# Mutating a nanobody against a COQ10 START domain protein

The target, a coenzyme Q-binding COQ10 START domain-containing protein from Alphaproteobacteria: MIDINYKKNLNYSPINIYEIVSDIDFYSQFIPGCTSSEIISRKGNEVEAILGLKYLVMSGDFKSRVTLDSKKLTIISEGIEGPFNSILTKWSFDEADNGVLVNVNISLDLKNKIFEKILKRNIKKIISQVVTSFEERADILY

The starting nanobody: QVQLQESGGGLVQAGGSLRLSCAASGSISSLDVVGWYRQAPGKQREFVAISFEDDTSYAGSVKGRFTISRDNAKNTVYLQMNSLEPEDTAVYYCNVQQDDVEYWGQGTQVTVSA

The target site combined a helical stretch, carrying hydrophobic Ile114, Phe115 and Ile118 alongside basic Lys117 and Arg121, with loop residues including Leu56, Val57 and Asn112. Numbering runs sequentially along each chain and follows no antibody scheme. All structures and binding effects here were computed, and none was measured.

## Round 1: S57L and D100W

The binder's Ser57, in CDR2, hydrogen-bonded to target Asn112 and lay against Ile114. Its Asp100, in CDR3, hydrogen-bonded to target Tyr55 and formed a salt bridge with Lys125. With leucine and tryptophan in their places, the modelled interface deteriorated. No reliable pose emerged, so new contacts could not be assigned. Losing polar partners at both positions may have been the problem.

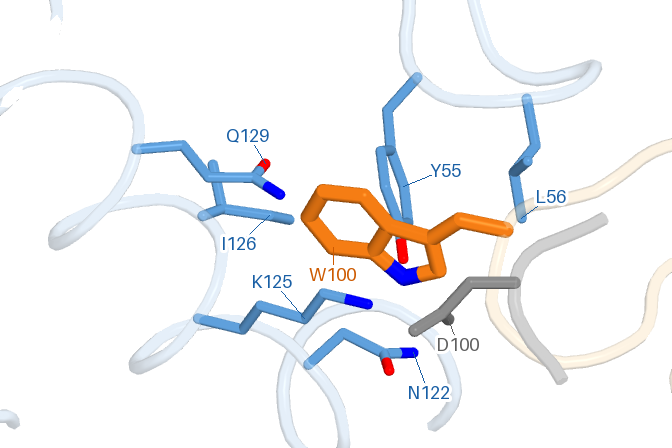
D100W overlaid on the earlier pose near target Tyr55, Asn122 and Lys125, with the old side chain gray, the new one orange and target residues blue. Throughout, dashed lines are the polar contacts of just the one model drawn; the text counts only contacts that most of the models share.

## Round 2: N95D and D100W

The same tryptophan was paired with an aspartate at CDR3's Asn95, which only grazed target Val57. This variant was a poorer predicted binder than the start, and its placement was uncertain. A charge beside valine could have been costly, as could losing Asp100's polar contacts.

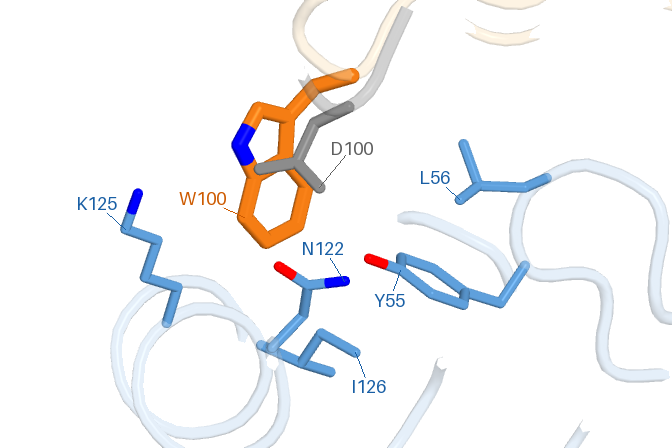
D100W with target Tyr55, Leu56, Asn122 and Lys125.

## Round 3: E102P

Glu102, in the binder's CDR3, rested against target Leu56. Proline left predicted binding about the same. It kept that contact, while binder Phe52 picked up target Ile114 and Asp100 gained a salt bridge to Arg121. The acid at 102 appeared dispensable.

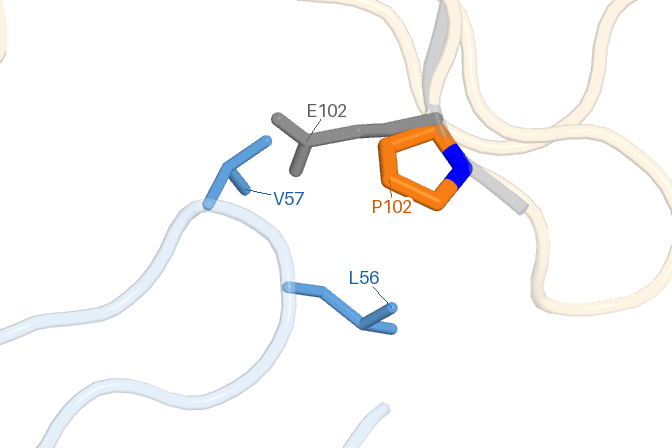
E102P beside target Leu56 and Val57.

## Round 4: Q97L

Gln97, also in CDR3, packed against target Leu56. Swapping it for leucine improved the modelled interface, and this variant became the current lead. Leu97 touched both Leu56 and Ile118, probably suiting those aliphatic neighbours better than a polar amide had.

The surroundings shifted too. Binder Asp100 traded target Lys125 for a salt bridge with Arg121 and a hydrogen bond to Asn122, while binder Phe52 lost touch with Ile118 and Arg121.

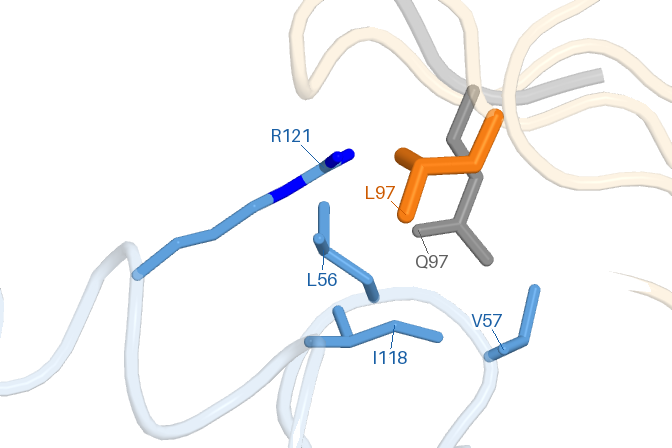
Q97L among target Leu56, Val57, Ile118 and Arg121.

## Round 5: D100S

The current lead's Asp100, now engaging target Arg121 and Asn122, was shortened to serine. The mutation was predicted to weaken binding. Ser100 kept the Asn122 hydrogen bond but lost Arg121, and binder Leu97 slipped off target Ile118. One polar partner was apparently not enough to hold the loop as before.

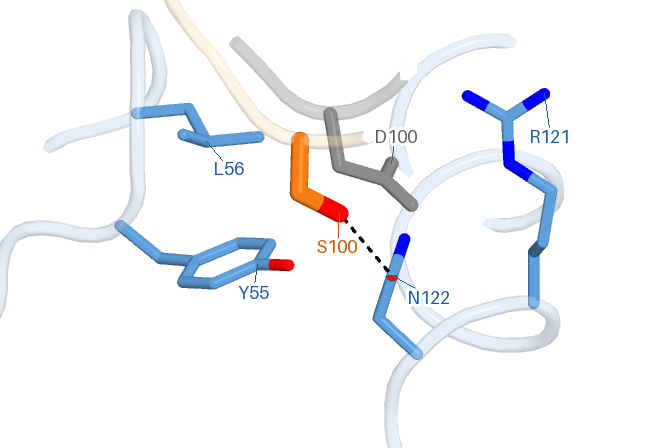
D100S with target Leu56, Arg121 and Asn122.

## Round 6: D100N and E102Q

Two binder acids became amides: Asp100, with its links to target Arg121 and Asn122, and Glu102, which in the current lead touched Leu56 and Val57 and hydrogen-bonded to Val57's backbone. Predicted binding hardly changed, so the lead stayed.

Asn100 hydrogen-bonded to both Arg121 and Asn122, and Gln102 kept the packing without the backbone bond. Reaching both partners may have mattered more at position 100 than carrying a charge.

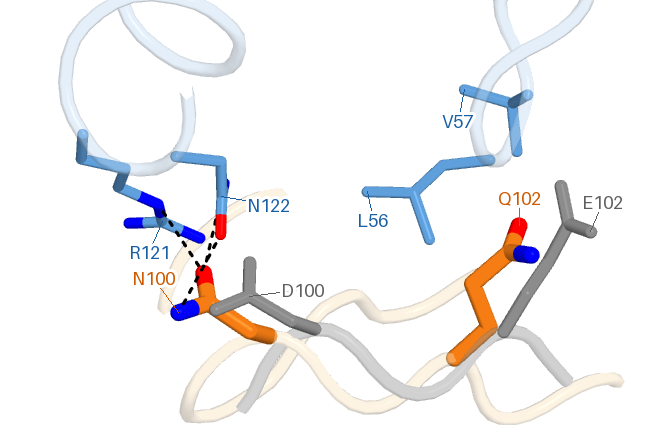
D100N and E102Q with target Leu56, Val57, Arg121 and Asn122.

## Round 7: D55Y

Asp55, in the binder's CDR2, sat against target Ile114 and formed a salt bridge with Lys117. Tyrosine here made a far poorer predicted binder, with no dependable pose. Because this mutation stood alone, it pointed clearly to position 55, although the cause could have been lost charge, added bulk or both.

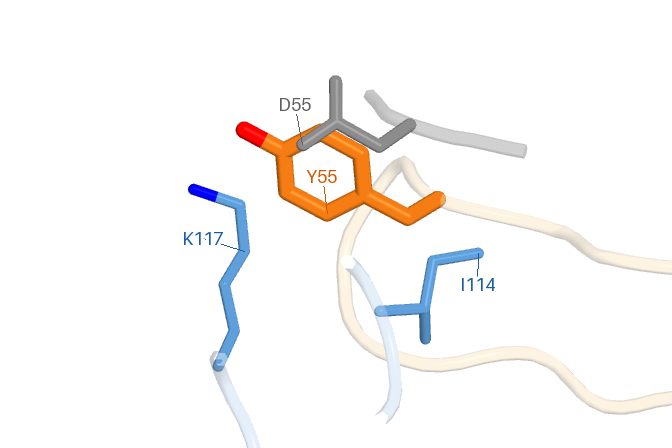
D55Y next to target Ile114 and Lys117.

## Round 8: I50L

The binder's Ile50, in CDR2, packed on target Ile114 and Phe115. Changing it to its isomer leucine was predicted to weaken binding. Leu50 touched the same residues, so the contacts did not explain the loss. Isoleucine's branching close to the backbone may simply have fitted better.

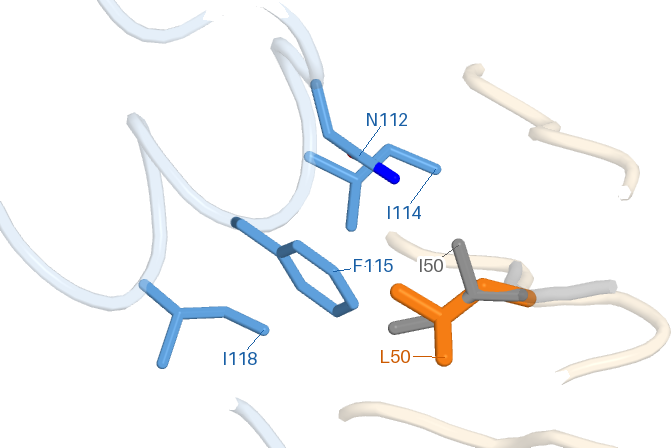
I50L with target Asn112, Ile114, Phe115 and Ile118.

## Round 9: F52Q and D100Y

Glutamine replaced CDR2's Phe52, which lay against target Lys117, and tyrosine replaced Asp100, the partner of Arg121 and Asn122. The modelled interface deteriorated sharply, and the nanobody could not be placed with confidence. Removing a ring from the helix and crowding a polar site were both plausible causes.

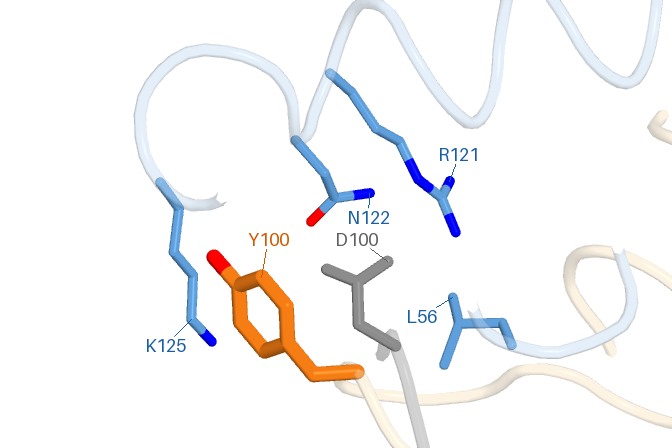
D100Y overlaid on the earlier pose near target Arg121, Asn122 and Lys125.

## Round 10: D55Y and E102Y

Tyrosines went in at binder Asp55, which contacted target Ile114 and Lys117, and at Glu102, which contacted Leu56 and Val57. The pair was predicted to weaken binding greatly and gave no trustworthy pose. D55Y had done similar damage alone, so little could be learned about Tyr102.

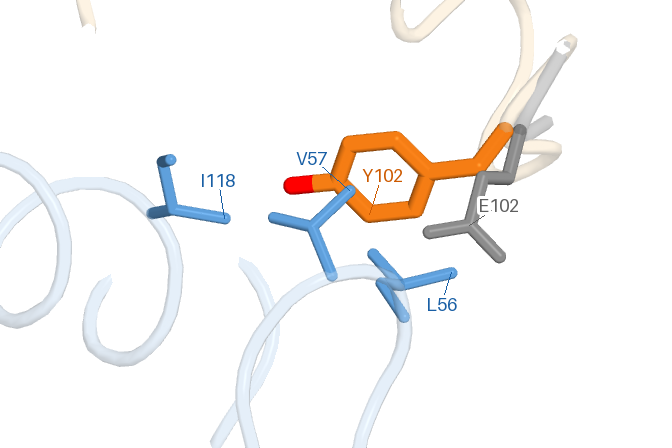
E102Y overlaid on the earlier pose near target Leu56, Val57 and Ile118.

## Round 11: L97Q and D100G

Binder Leu97, spanning target Leu56 and Ile118, reverted to glutamine, while Asp100 gave up the side chain that bound Arg121 and Asn122. The result was a poorer predicted binder than the current lead.

Gln97 reached only Leu56, and Gly100 merely brushed Leu56 and Asn122. Binder Phe52 regained target Ile118 and Asn95 settled against Val57, but this apparently could not offset the CDR3 losses.

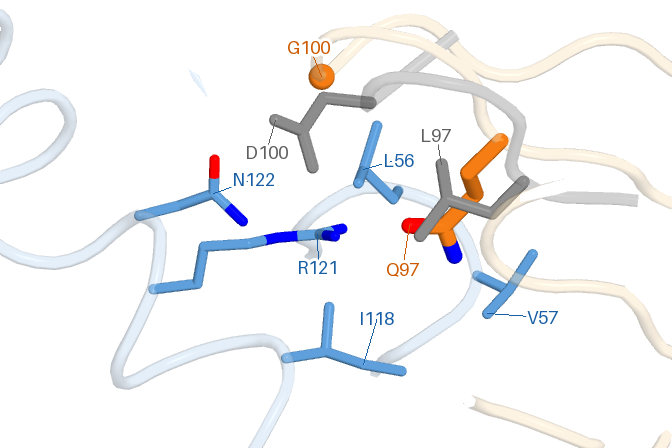
L97Q and D100G with target Leu56, Ile118, Arg121 and Asn122.

## Round 12: V33I and S57N

The binder's Val33, in CDR1, touched target Ile118, and its Ser57 contacted Asn112 and Ile114. Enlarging them to isoleucine and asparagine was predicted to strengthen binding, and both were carried into a new lead.

Ile33 stayed on Ile118, perhaps filling the space more fully. Asn57 kept the Asn112 hydrogen bond and now packed against that residue instead of Ile114. Binder Glu102 lost its bond to the target backbone. Neither mutation was tried alone, so the credit remained shared.

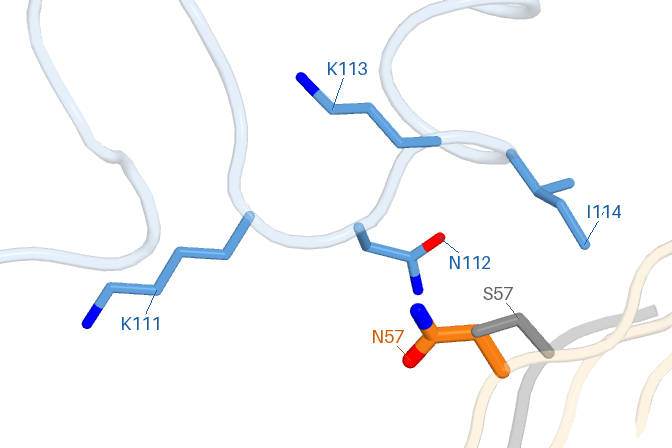
S57N beside target Lys111, Asn112, Lys113 and Ile114.

## Round 13: D100S

Serine was tried on this new background, where binder Asp100 still engaged target Arg121 and Asn122. The modelled interface deteriorated. Ser100 again held only Asn122, even as binder Phe52 gained Arg121 and Glu102 recovered its backbone bond. Leu97 kept Ile118 this time, which made the missing link from position 100 to Arg121 the likelier common cause.

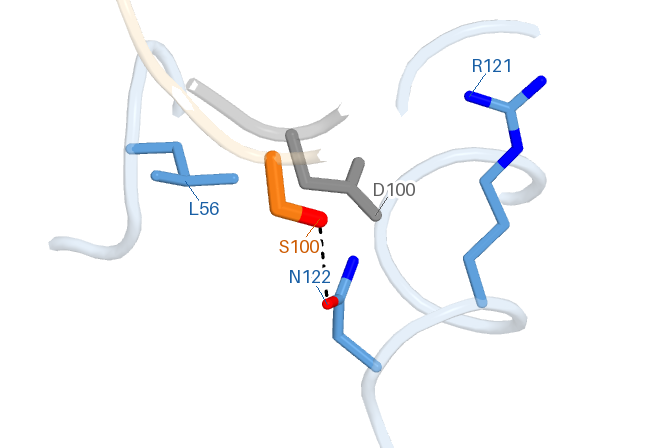
D100S near target Leu56, Arg121 and Asn122.

## Round 14: F52W and E102P

Binder Phe52, by now touching target Ile114 and Lys117, became tryptophan, and Glu102, lying on Leu56 and Val57, became proline. Together they made a better predicted binder, which took over as the current lead.

Trp52 stretched across Ile114, Lys117, Ile118 and Arg121. A broad indole can cover both isoleucines and the aliphatic stems of the basic residues. Pro102 made only glancing contacts, and binder Asp32 lost its salt bridge to Arg121. Proline's earlier neutrality suggested that tryptophan drove the gain, but F52W was never isolated.

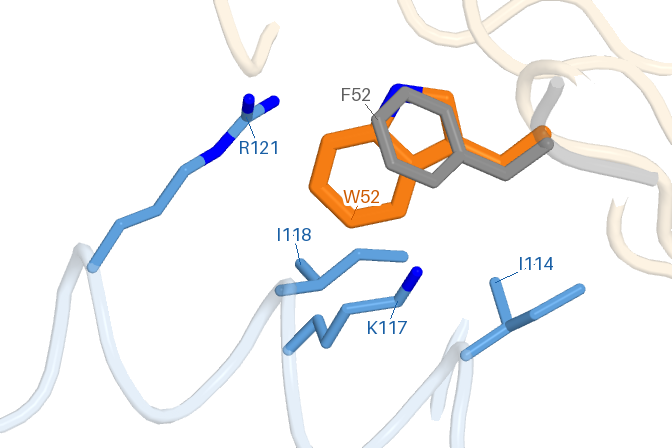
F52W with target Ile114, Lys117, Ile118 and Arg121.

## Round 15: N57H and L97A

Histidine replaced binder Asn57, which hydrogen-bonded to and packed on target Asn112, and alanine replaced Leu97, which bridged Leu56 and Ile118. Predicted binding weakened substantially.

His57 still touched Asn112 but lacked the hydrogen bond, and Ala97 had no stable contact with the target. Either loss could have hurt, and new packing by binder Asn95 on Val57 and Pro102 on Leu56 did not compensate.

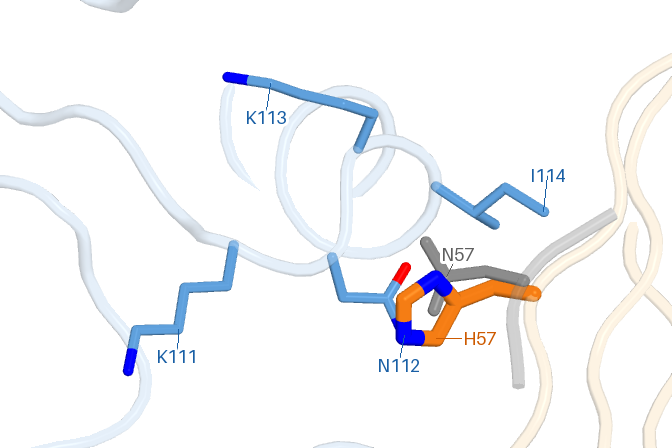
N57H beside target Lys111, Asn112, Lys113 and Ile114.

## The resulting design

The round 14 lead was the best overall: QVQLQESGGGLVQAGGSLRLSCAASGSISSLDIVGWYRQAPGKQREFVAISWEDDTNYAGSVKGRFTISRDNAKNTVYLQMNSLEPEDTAVYYCNVLQDDVPYWGQGTQVTVSA

It carried V33I, F52W, S57N, Q97L and E102P, had a confidently modelled interface, and was a far better predicted binder than the start.

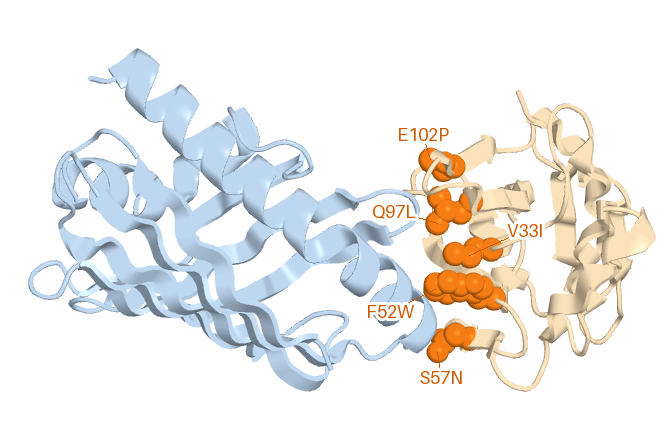
The final complex, with the target pale blue, the binder pale orange and side chains that differ from the start as orange spheres.

## What the predictions favor against this target

The predictions favored hydrophobic coverage of the target's helix and neighbouring loop. On the binder, that meant Leu97 between target Leu56 and Ile118, Ile50 on Ile114 and Phe115, and, with less direct evidence, Ile33 on Ile118 and a large aromatic at 52. Framework residues, never varied, completed the surface: Phe47 met target Phe115, while Tyr37 and Trp104 met Val57.

Around that core, the models preferred compact polar side chains: Asp55 facing target Lys117, Asn57 hydrogen-bonding to Asn112, and aspartate, or possibly asparagine, at 100 reaching both Arg121 and Asn122. Position 102 was more forgiving, accepting proline or glutamine.

The predictions argued against tyrosine at binder position 55, leucine at 50, serine at 100, and a polar or very small residue at 97. Every variant with an aromatic at 100, or with leucine or histidine at 57, also fared worse, though each carried a second mutation.